Interviewer: The target is a Y4mF family transcriptional regulator from Alteromonadales, possibly just one domain: MLLEAKDTKTIGRIAKIVRQQQELDQTTAGAFAGCGINFVSQFENGKPTVQLEKALNVLNALGIRVYLDIPDSVSSNKLTELTGQSNHE

The binder is a nanobody, numbered sequentially, that starts as: EVQLVESGGGLVQAGESLRLSCAASGSIAGALHLGWYRQPPGKQREGVAAINFRGQIVYAESVKGRFAISKANAKNTVYLQMNSLRPEDTAVYYCKVVLGGRAYWGQGTQVTVSS

Where do they meet?

Designer: At the target's helical residues Gln21, Gln22, Thr28, Ala31, Phe32 and Asn60 to Leu62, plus loop residues Glu23, Leu24 and Gly63. Every structure and binding change here is computed, not measured.

Interviewer: Take p.Val58Ile. The binder's CDR2 Val58 rests against target Ala31 and Phe32. Is predicted binding worse or better?

Designer: Worse. In a different pose, isoleucine touches target Phe32 and Ala61. Its extra carbon may not fit the original arrangement.

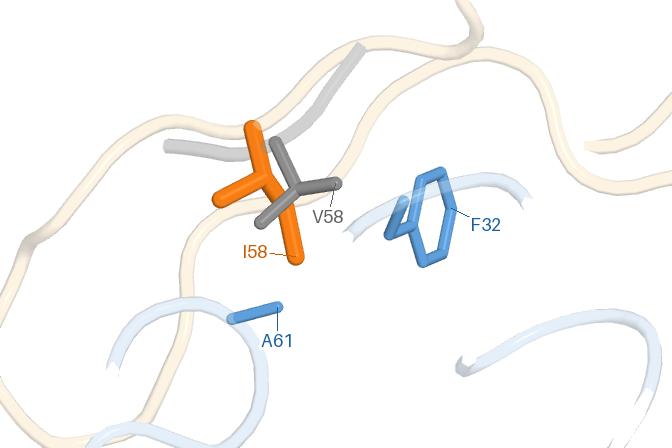
Here p.Val58Ile appears by target Phe32 and Ala61, with the old side chain gray, the new orange and the target blue. Dashes in these pictures mark polar contacts in a single prediction; only those that persist from model to model count as bonds in the text.

Interviewer: Next, p.His33Thr/p.Lys96Gln. In CDR1, His33 hydrogen-bonds to target Gln22 and contacts Leu24 and Phe32. In CDR3, Lys96 hydrogen-bonds to the target's Gln22 and Glu23 backbone. Is this variant worth pursuing?

Designer: No, it is predicted to bind worse. The pose changes, with threonine only contacting target Gln22 and glutamine grazing Glu23. Losing both residues' hydrogen bonds probably hurts.

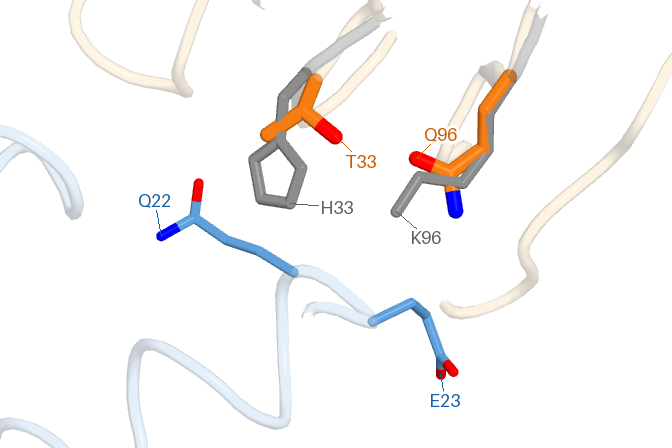
Substitutions p.His33Thr/p.Lys96Gln with target Gln22 and Glu23.

Interviewer: Does p.His33Tyr/p.Lys96Arg, replacing those same hydrogen-bonding residues, improve complementarity?

Designer: No, predicted binding worsens sharply, and no reliable pose emerges. Two larger side chains may crowd the site, but neither can be blamed individually.

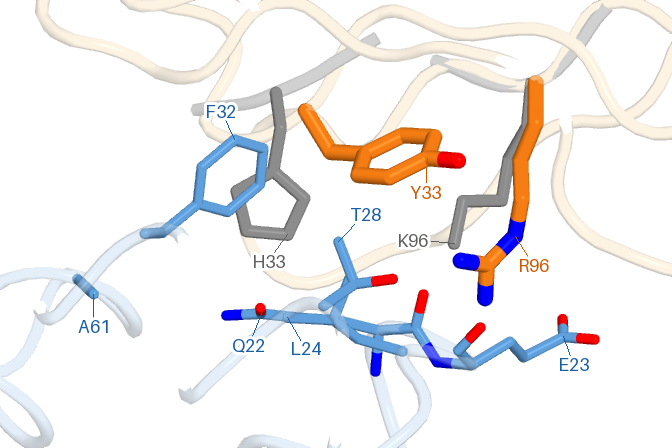
Variant p.His33Tyr/p.Lys96Arg laid onto the parent's pose, near target Gln22, Glu23 and Phe32.

Interviewer: Consider p.Val58Gly/p.Lys96Asn/p.Gly101Asn. Val58 contacts target Ala31 and Phe32, Lys96 bonds to the target backbone, and CDR3 Gly101 brushes Gln21 and Gln22. Worse or better?

Designer: Far worse, by prediction. Gly58 only skims target Phe32, Asn96 has no lasting contact, and Asn101 grazes Gln21. The pose shifts, and contacts gained elsewhere apparently cannot replace the lost packing and hydrogen bonds.

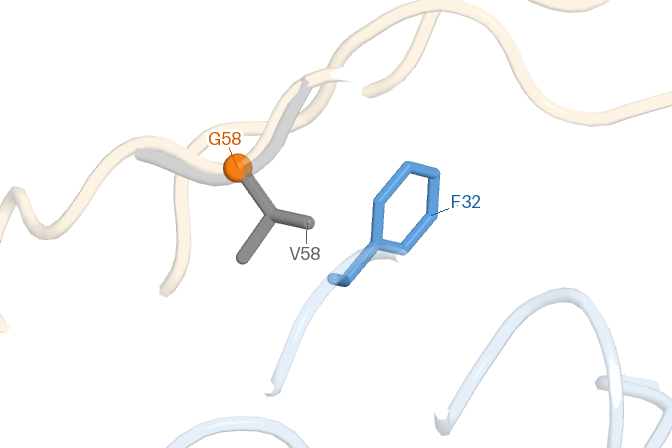
Substitution p.Val58Gly with target Phe32.

Interviewer: In CDR2, Ile51 lightly touches target Phe32, and Arg54 grazes Asn60. Is p.Ile51Thr/p.Arg54Leu worth pursuing?

Designer: No, expected binding is worse. Both replacements remain marginal, while binder Val58 loses target Ala31. The loop may settle differently, though the contacts explain little.

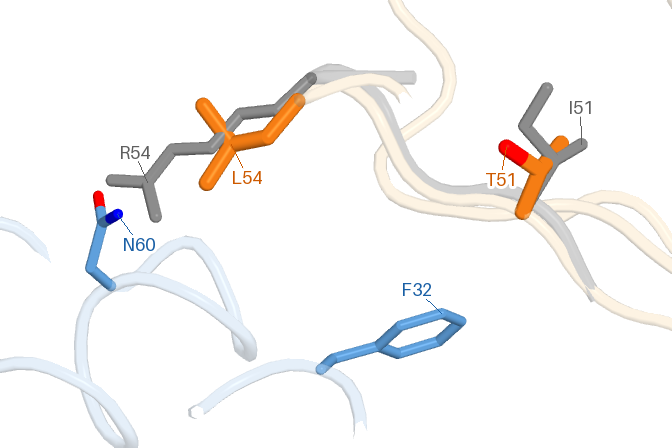
Substitutions p.Ile51Thr/p.Arg54Leu with target Phe32 and Asn60.

Interviewer: Now p.Phe53Ile/p.Gln56Phe/p.Val58Trp. Phe53 brushes target Asn60, Gln56 lies against Phe32, and Val58 meets Ala31 and Phe32. Does complementarity improve?

Designer: No, modelled binding worsens. Trp58 keeps both contacts and hydrogen-bonds to target Ala31's backbone, but Phe56 leaves Phe32, just grazing Asn60, and Ile53 has no stable contact. Two new rings may be too bulky here.

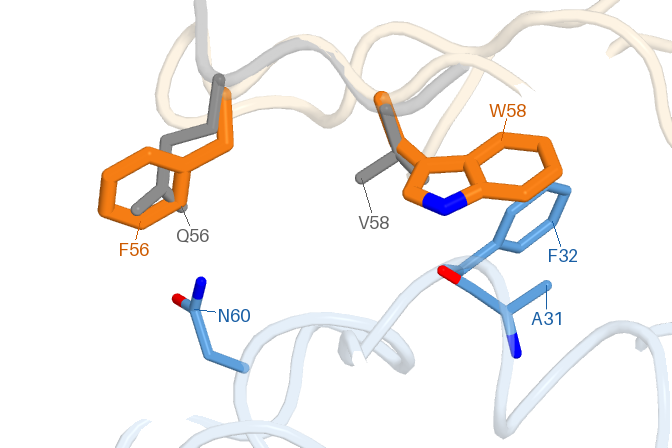
Substitutions p.Gln56Phe/p.Val58Trp with target Ala31, Phe32 and Asn60.

Interviewer: With p.Gln56Val alone, replacing the glutamine against target Phe32, is binding worse or better?

Designer: Better, the prediction says, so this becomes the parent sequence. Valine keeps the contact, and a compact nonpolar group probably suits that aromatic ring more than a flexible amide does.

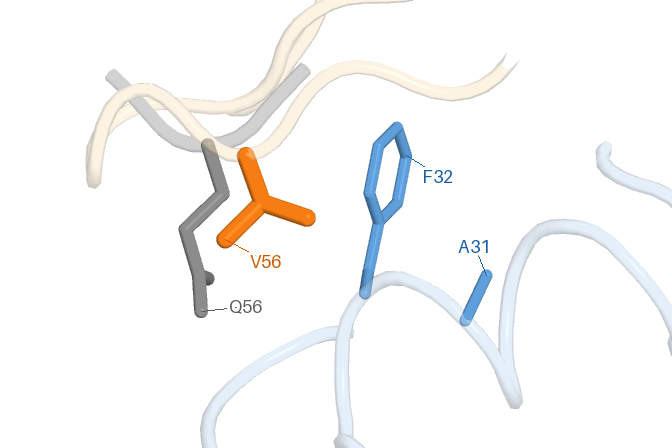
Substitution p.Gln56Val with target Ala31 and Phe32.

Interviewer: CDR1 Leu32 sits against target Leu62 and Gly63, and CDR3 Ala103 against Gln22 and Glu23. Is p.Leu32Ala/p.Ala103Leu worth pursuing?

Designer: No, it is predicted to bind much worse. Ala32 loses steady contact, while Leu103 keeps both partners. Binder Arg54 gains a hydrogen bond to target Asn60, and Trp105 loses one to Glu23. Stripping away Leu32's hydrophobic packing is a plausible cause.

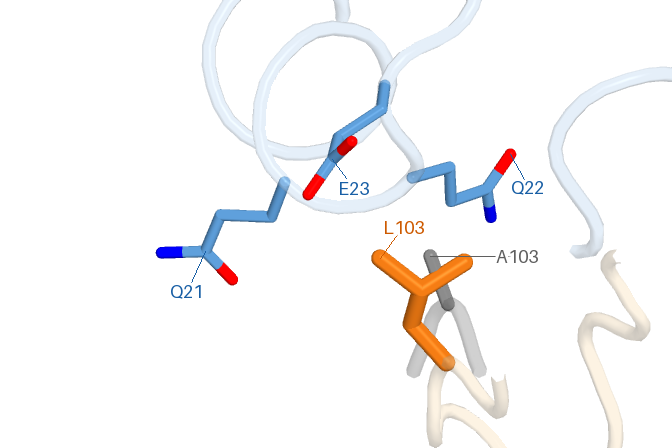
Substitution p.Ala103Leu with target Gln21, Gln22 and Glu23.

Interviewer: Val56 contacts target Phe32, whereas Ile57 has no regular partner. Does p.Val56Gln/p.Ile57Leu improve complementarity?

Designer: No, computed binding worsens. Glutamine still reaches target Phe32 and Leu57 stays uninvolved. That fits a preference for valine at 56, though position 57 could contribute.

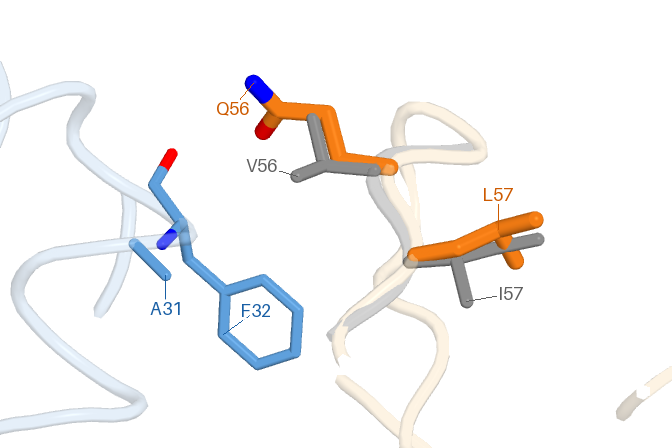
Substitutions p.Val56Gln/p.Ile57Leu near target Ala31 and Phe32.

Interviewer: Take p.Leu32Ile/p.Asn52Lys/p.Gly101Arg. Leu32 meets target Leu62 and Gly63, CDR2 Asn52 meets Phe32, and Gly101 grazes Gln21. Worse or better?

Designer: The prediction is far worse, with no dependable pose to read contacts from. Altered branching at 32 or the long, charged newcomers could disrupt the fit.

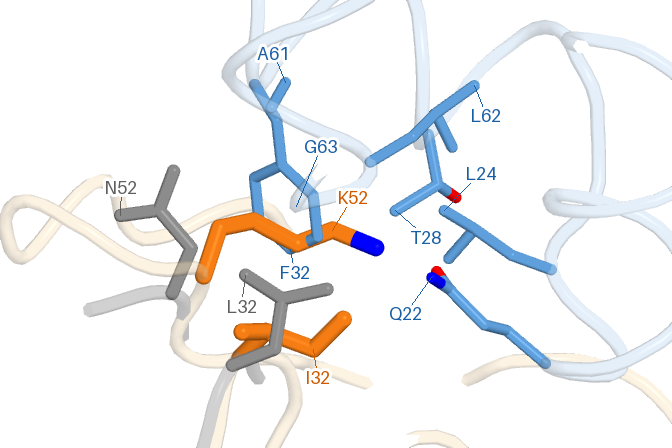
Substitutions p.Leu32Ile/p.Asn52Lys laid onto the parent's pose, near target Phe32, Leu62 and Gly63.

Interviewer: Is p.Leu32Pro/p.Gly101Pro/p.Ala103Pro worth pursuing? Those residues touch target Leu62 and Gly63, Gln21 faintly, and Gln22 and Glu23, respectively.

Designer: No, it is expected to bind far worse. Pro32 keeps target Gly63 but loses Leu62, and the other two keep their partners. Prolines restrict the backbone, so the loops may also be strained.

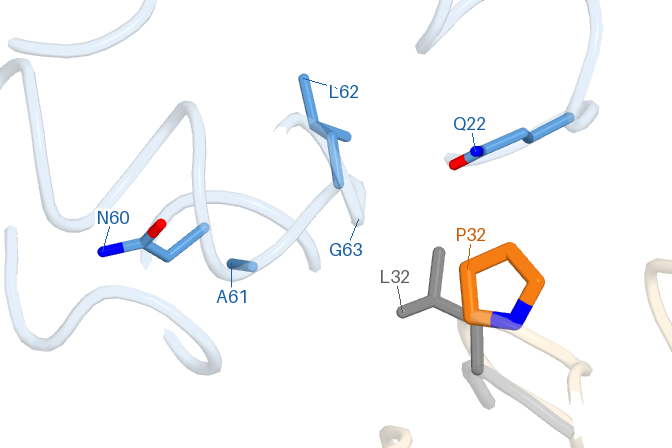
Substitution p.Leu32Pro with target Ala61, Leu62 and Gly63.

Interviewer: CDR1 Leu34 has no consistent target contact, and Ala103 meets target Gln22 and Glu23. Does p.Leu34Val/p.Ala103Leu improve complementarity?

Designer: Yes, predicted binding improves, and both substitutions enter the parent sequence. Val34 stays uninvolved, and binder Trp105 loses its hydrogen bond to target Glu23. Leu103 may cover the carbon portions of Gln22 and Glu23 more fully, although Val34 could help indirectly. This also points toward Ala32 as the earlier liability.

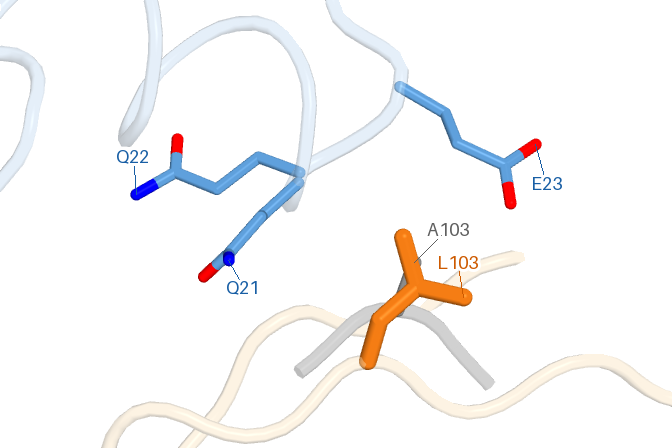
Substitution p.Ala103Leu with target Gln21, Gln22 and Glu23.

Interviewer: Leu103 now lies on target Gln22 and Glu23. Is binding worse or better with p.Leu103Phe?

Designer: Much worse in the prediction. The ring contacts target Gln21 and Gln22 instead. Binder Tyr37 gains a hydrogen bond to Glu23's backbone, but Lys96 loses its own, and Val98 leaves target Gln22. Phenylalanine seems large enough to displace its neighbors.

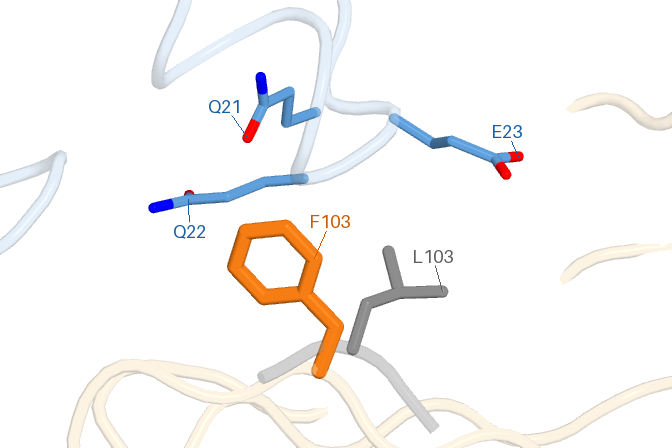
Substitution p.Leu103Phe with target Gln21, Gln22 and Glu23.

Interviewer: Neither CDR1 Ala29 nor CDR3 Leu99 steadily touches the target. Is p.Ala29Ser/p.Leu99Gln worth pursuing?

Designer: Not for binding, which is predicted to stay about the same. The polar replacements also make no lasting contact, which probably explains it. The parent sequence stands.

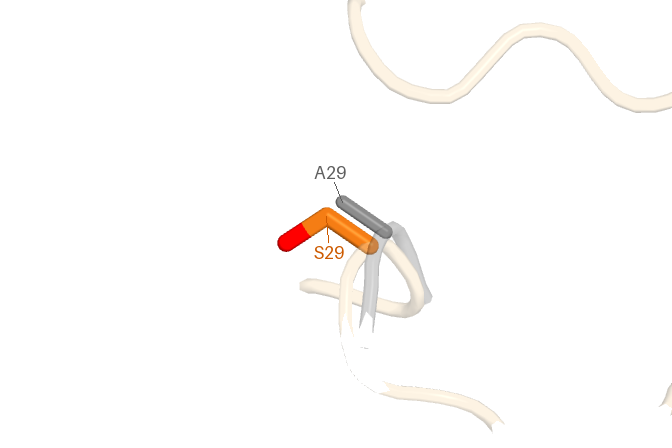
Substitution p.Ala29Ser, with no target residue close enough to draw.

Interviewer: Does p.Val56Gln/p.Leu99Gln/p.Leu103Ala improve complementarity? Val56 meets target Phe32, Leu99 has no steady partner, and Leu103 meets Gln22 and Glu23.

Designer: No, modelled binding worsens greatly. Gln56 only brushes target Phe32, Gln99 stays uninvolved, and Ala103 keeps both partners. Binder Gly101 and Trp105 gain hydrogen bonds to target Gln21 and Glu23, but these apparently cannot offset reduced nonpolar packing at 56 and 103.

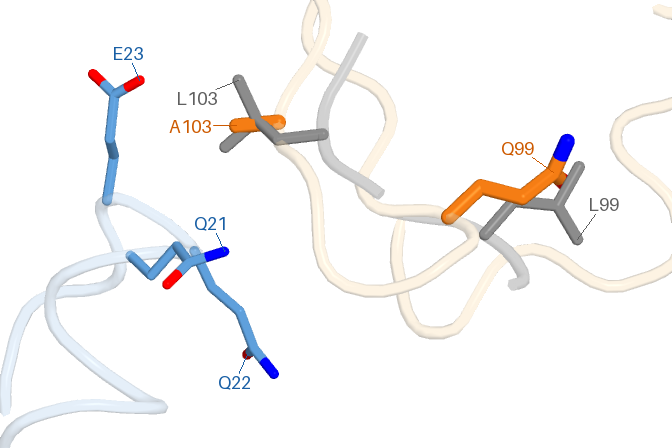
Substitutions p.Leu99Gln/p.Leu103Ala near target Gln21, Gln22 and Glu23.

Interviewer: Consider p.His33Tyr/p.Ala50Asn/p.Ile51Val. His33 bonds to target Gln22 and contacts Leu24 and Phe32. CDR2 Ala50 now only grazes Thr28 and Phe32, and Ile51 grazes Phe32. Worse or better?

Designer: Predicted binding is better, so all three carry forward. Tyr33 retains histidine's interactions and also presses against target Gln22. Asn50 packs against Thr28 and Phe32, while Val51 remains peripheral. Fuller packing probably helps, though no single substitution can take the credit. Tyrosine's earlier setback may reflect its pairing with Arg96.

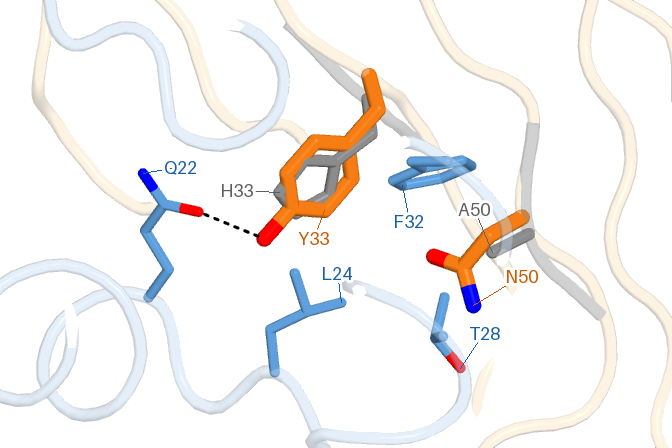
Substitutions p.His33Tyr/p.Ala50Asn with target Gln22, Leu24, Thr28 and Phe32.

Interviewer: Which design comes out best overall?

Designer: That one, p.His33Tyr/p.Leu34Val/p.Ala50Asn/p.Ile51Val/p.Gln56Val/p.Ala103Leu. It has a confidently modelled interface and is predicted to bind far better than the start: EVQLVESGGGLVQAGESLRLSCAASGSIAGALYVGWYRQPPGKQREGVANVNFRGVIVYAESVKGRFAISKANAKNTVYLQMNSLRPEDTAVYYCKVVLGGRLYWGQGTQVTVSS

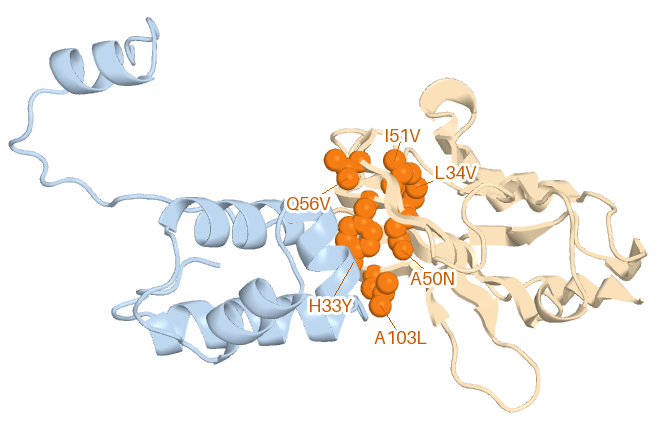
The final complex, with the target pale blue, the binder pale orange and changed side chains as orange spheres.

Interviewer: What does this target want from a binder?

Designer: The predictions favor surrounding target Phe32 with compact side chains, namely binder Asn50, Asn52, Val56 and Val58. Beside them, Tyr33 provides both a ring for packing and a hydrogen bond to target Gln22. Binder Leu32 supplies hydrophobic contact with target Ala61, Leu62 and Gly63.

At target Gln22 and Glu23, they favor binder Lys96 donating hydrogen bonds to the backbone, with medium-sized nonpolar Val98 and Leu103 alongside. Framework Trp105 also rests on Glu23, and Arg45 forms a salt bridge with it.

They argue against phenylalanine at 103, isoleucine at 58, and trading packing for extra hydrogen bonds. Every variant replacing binder Leu32 or Lys96 also fares worse, though always alongside other substitutions, so both look best left in place.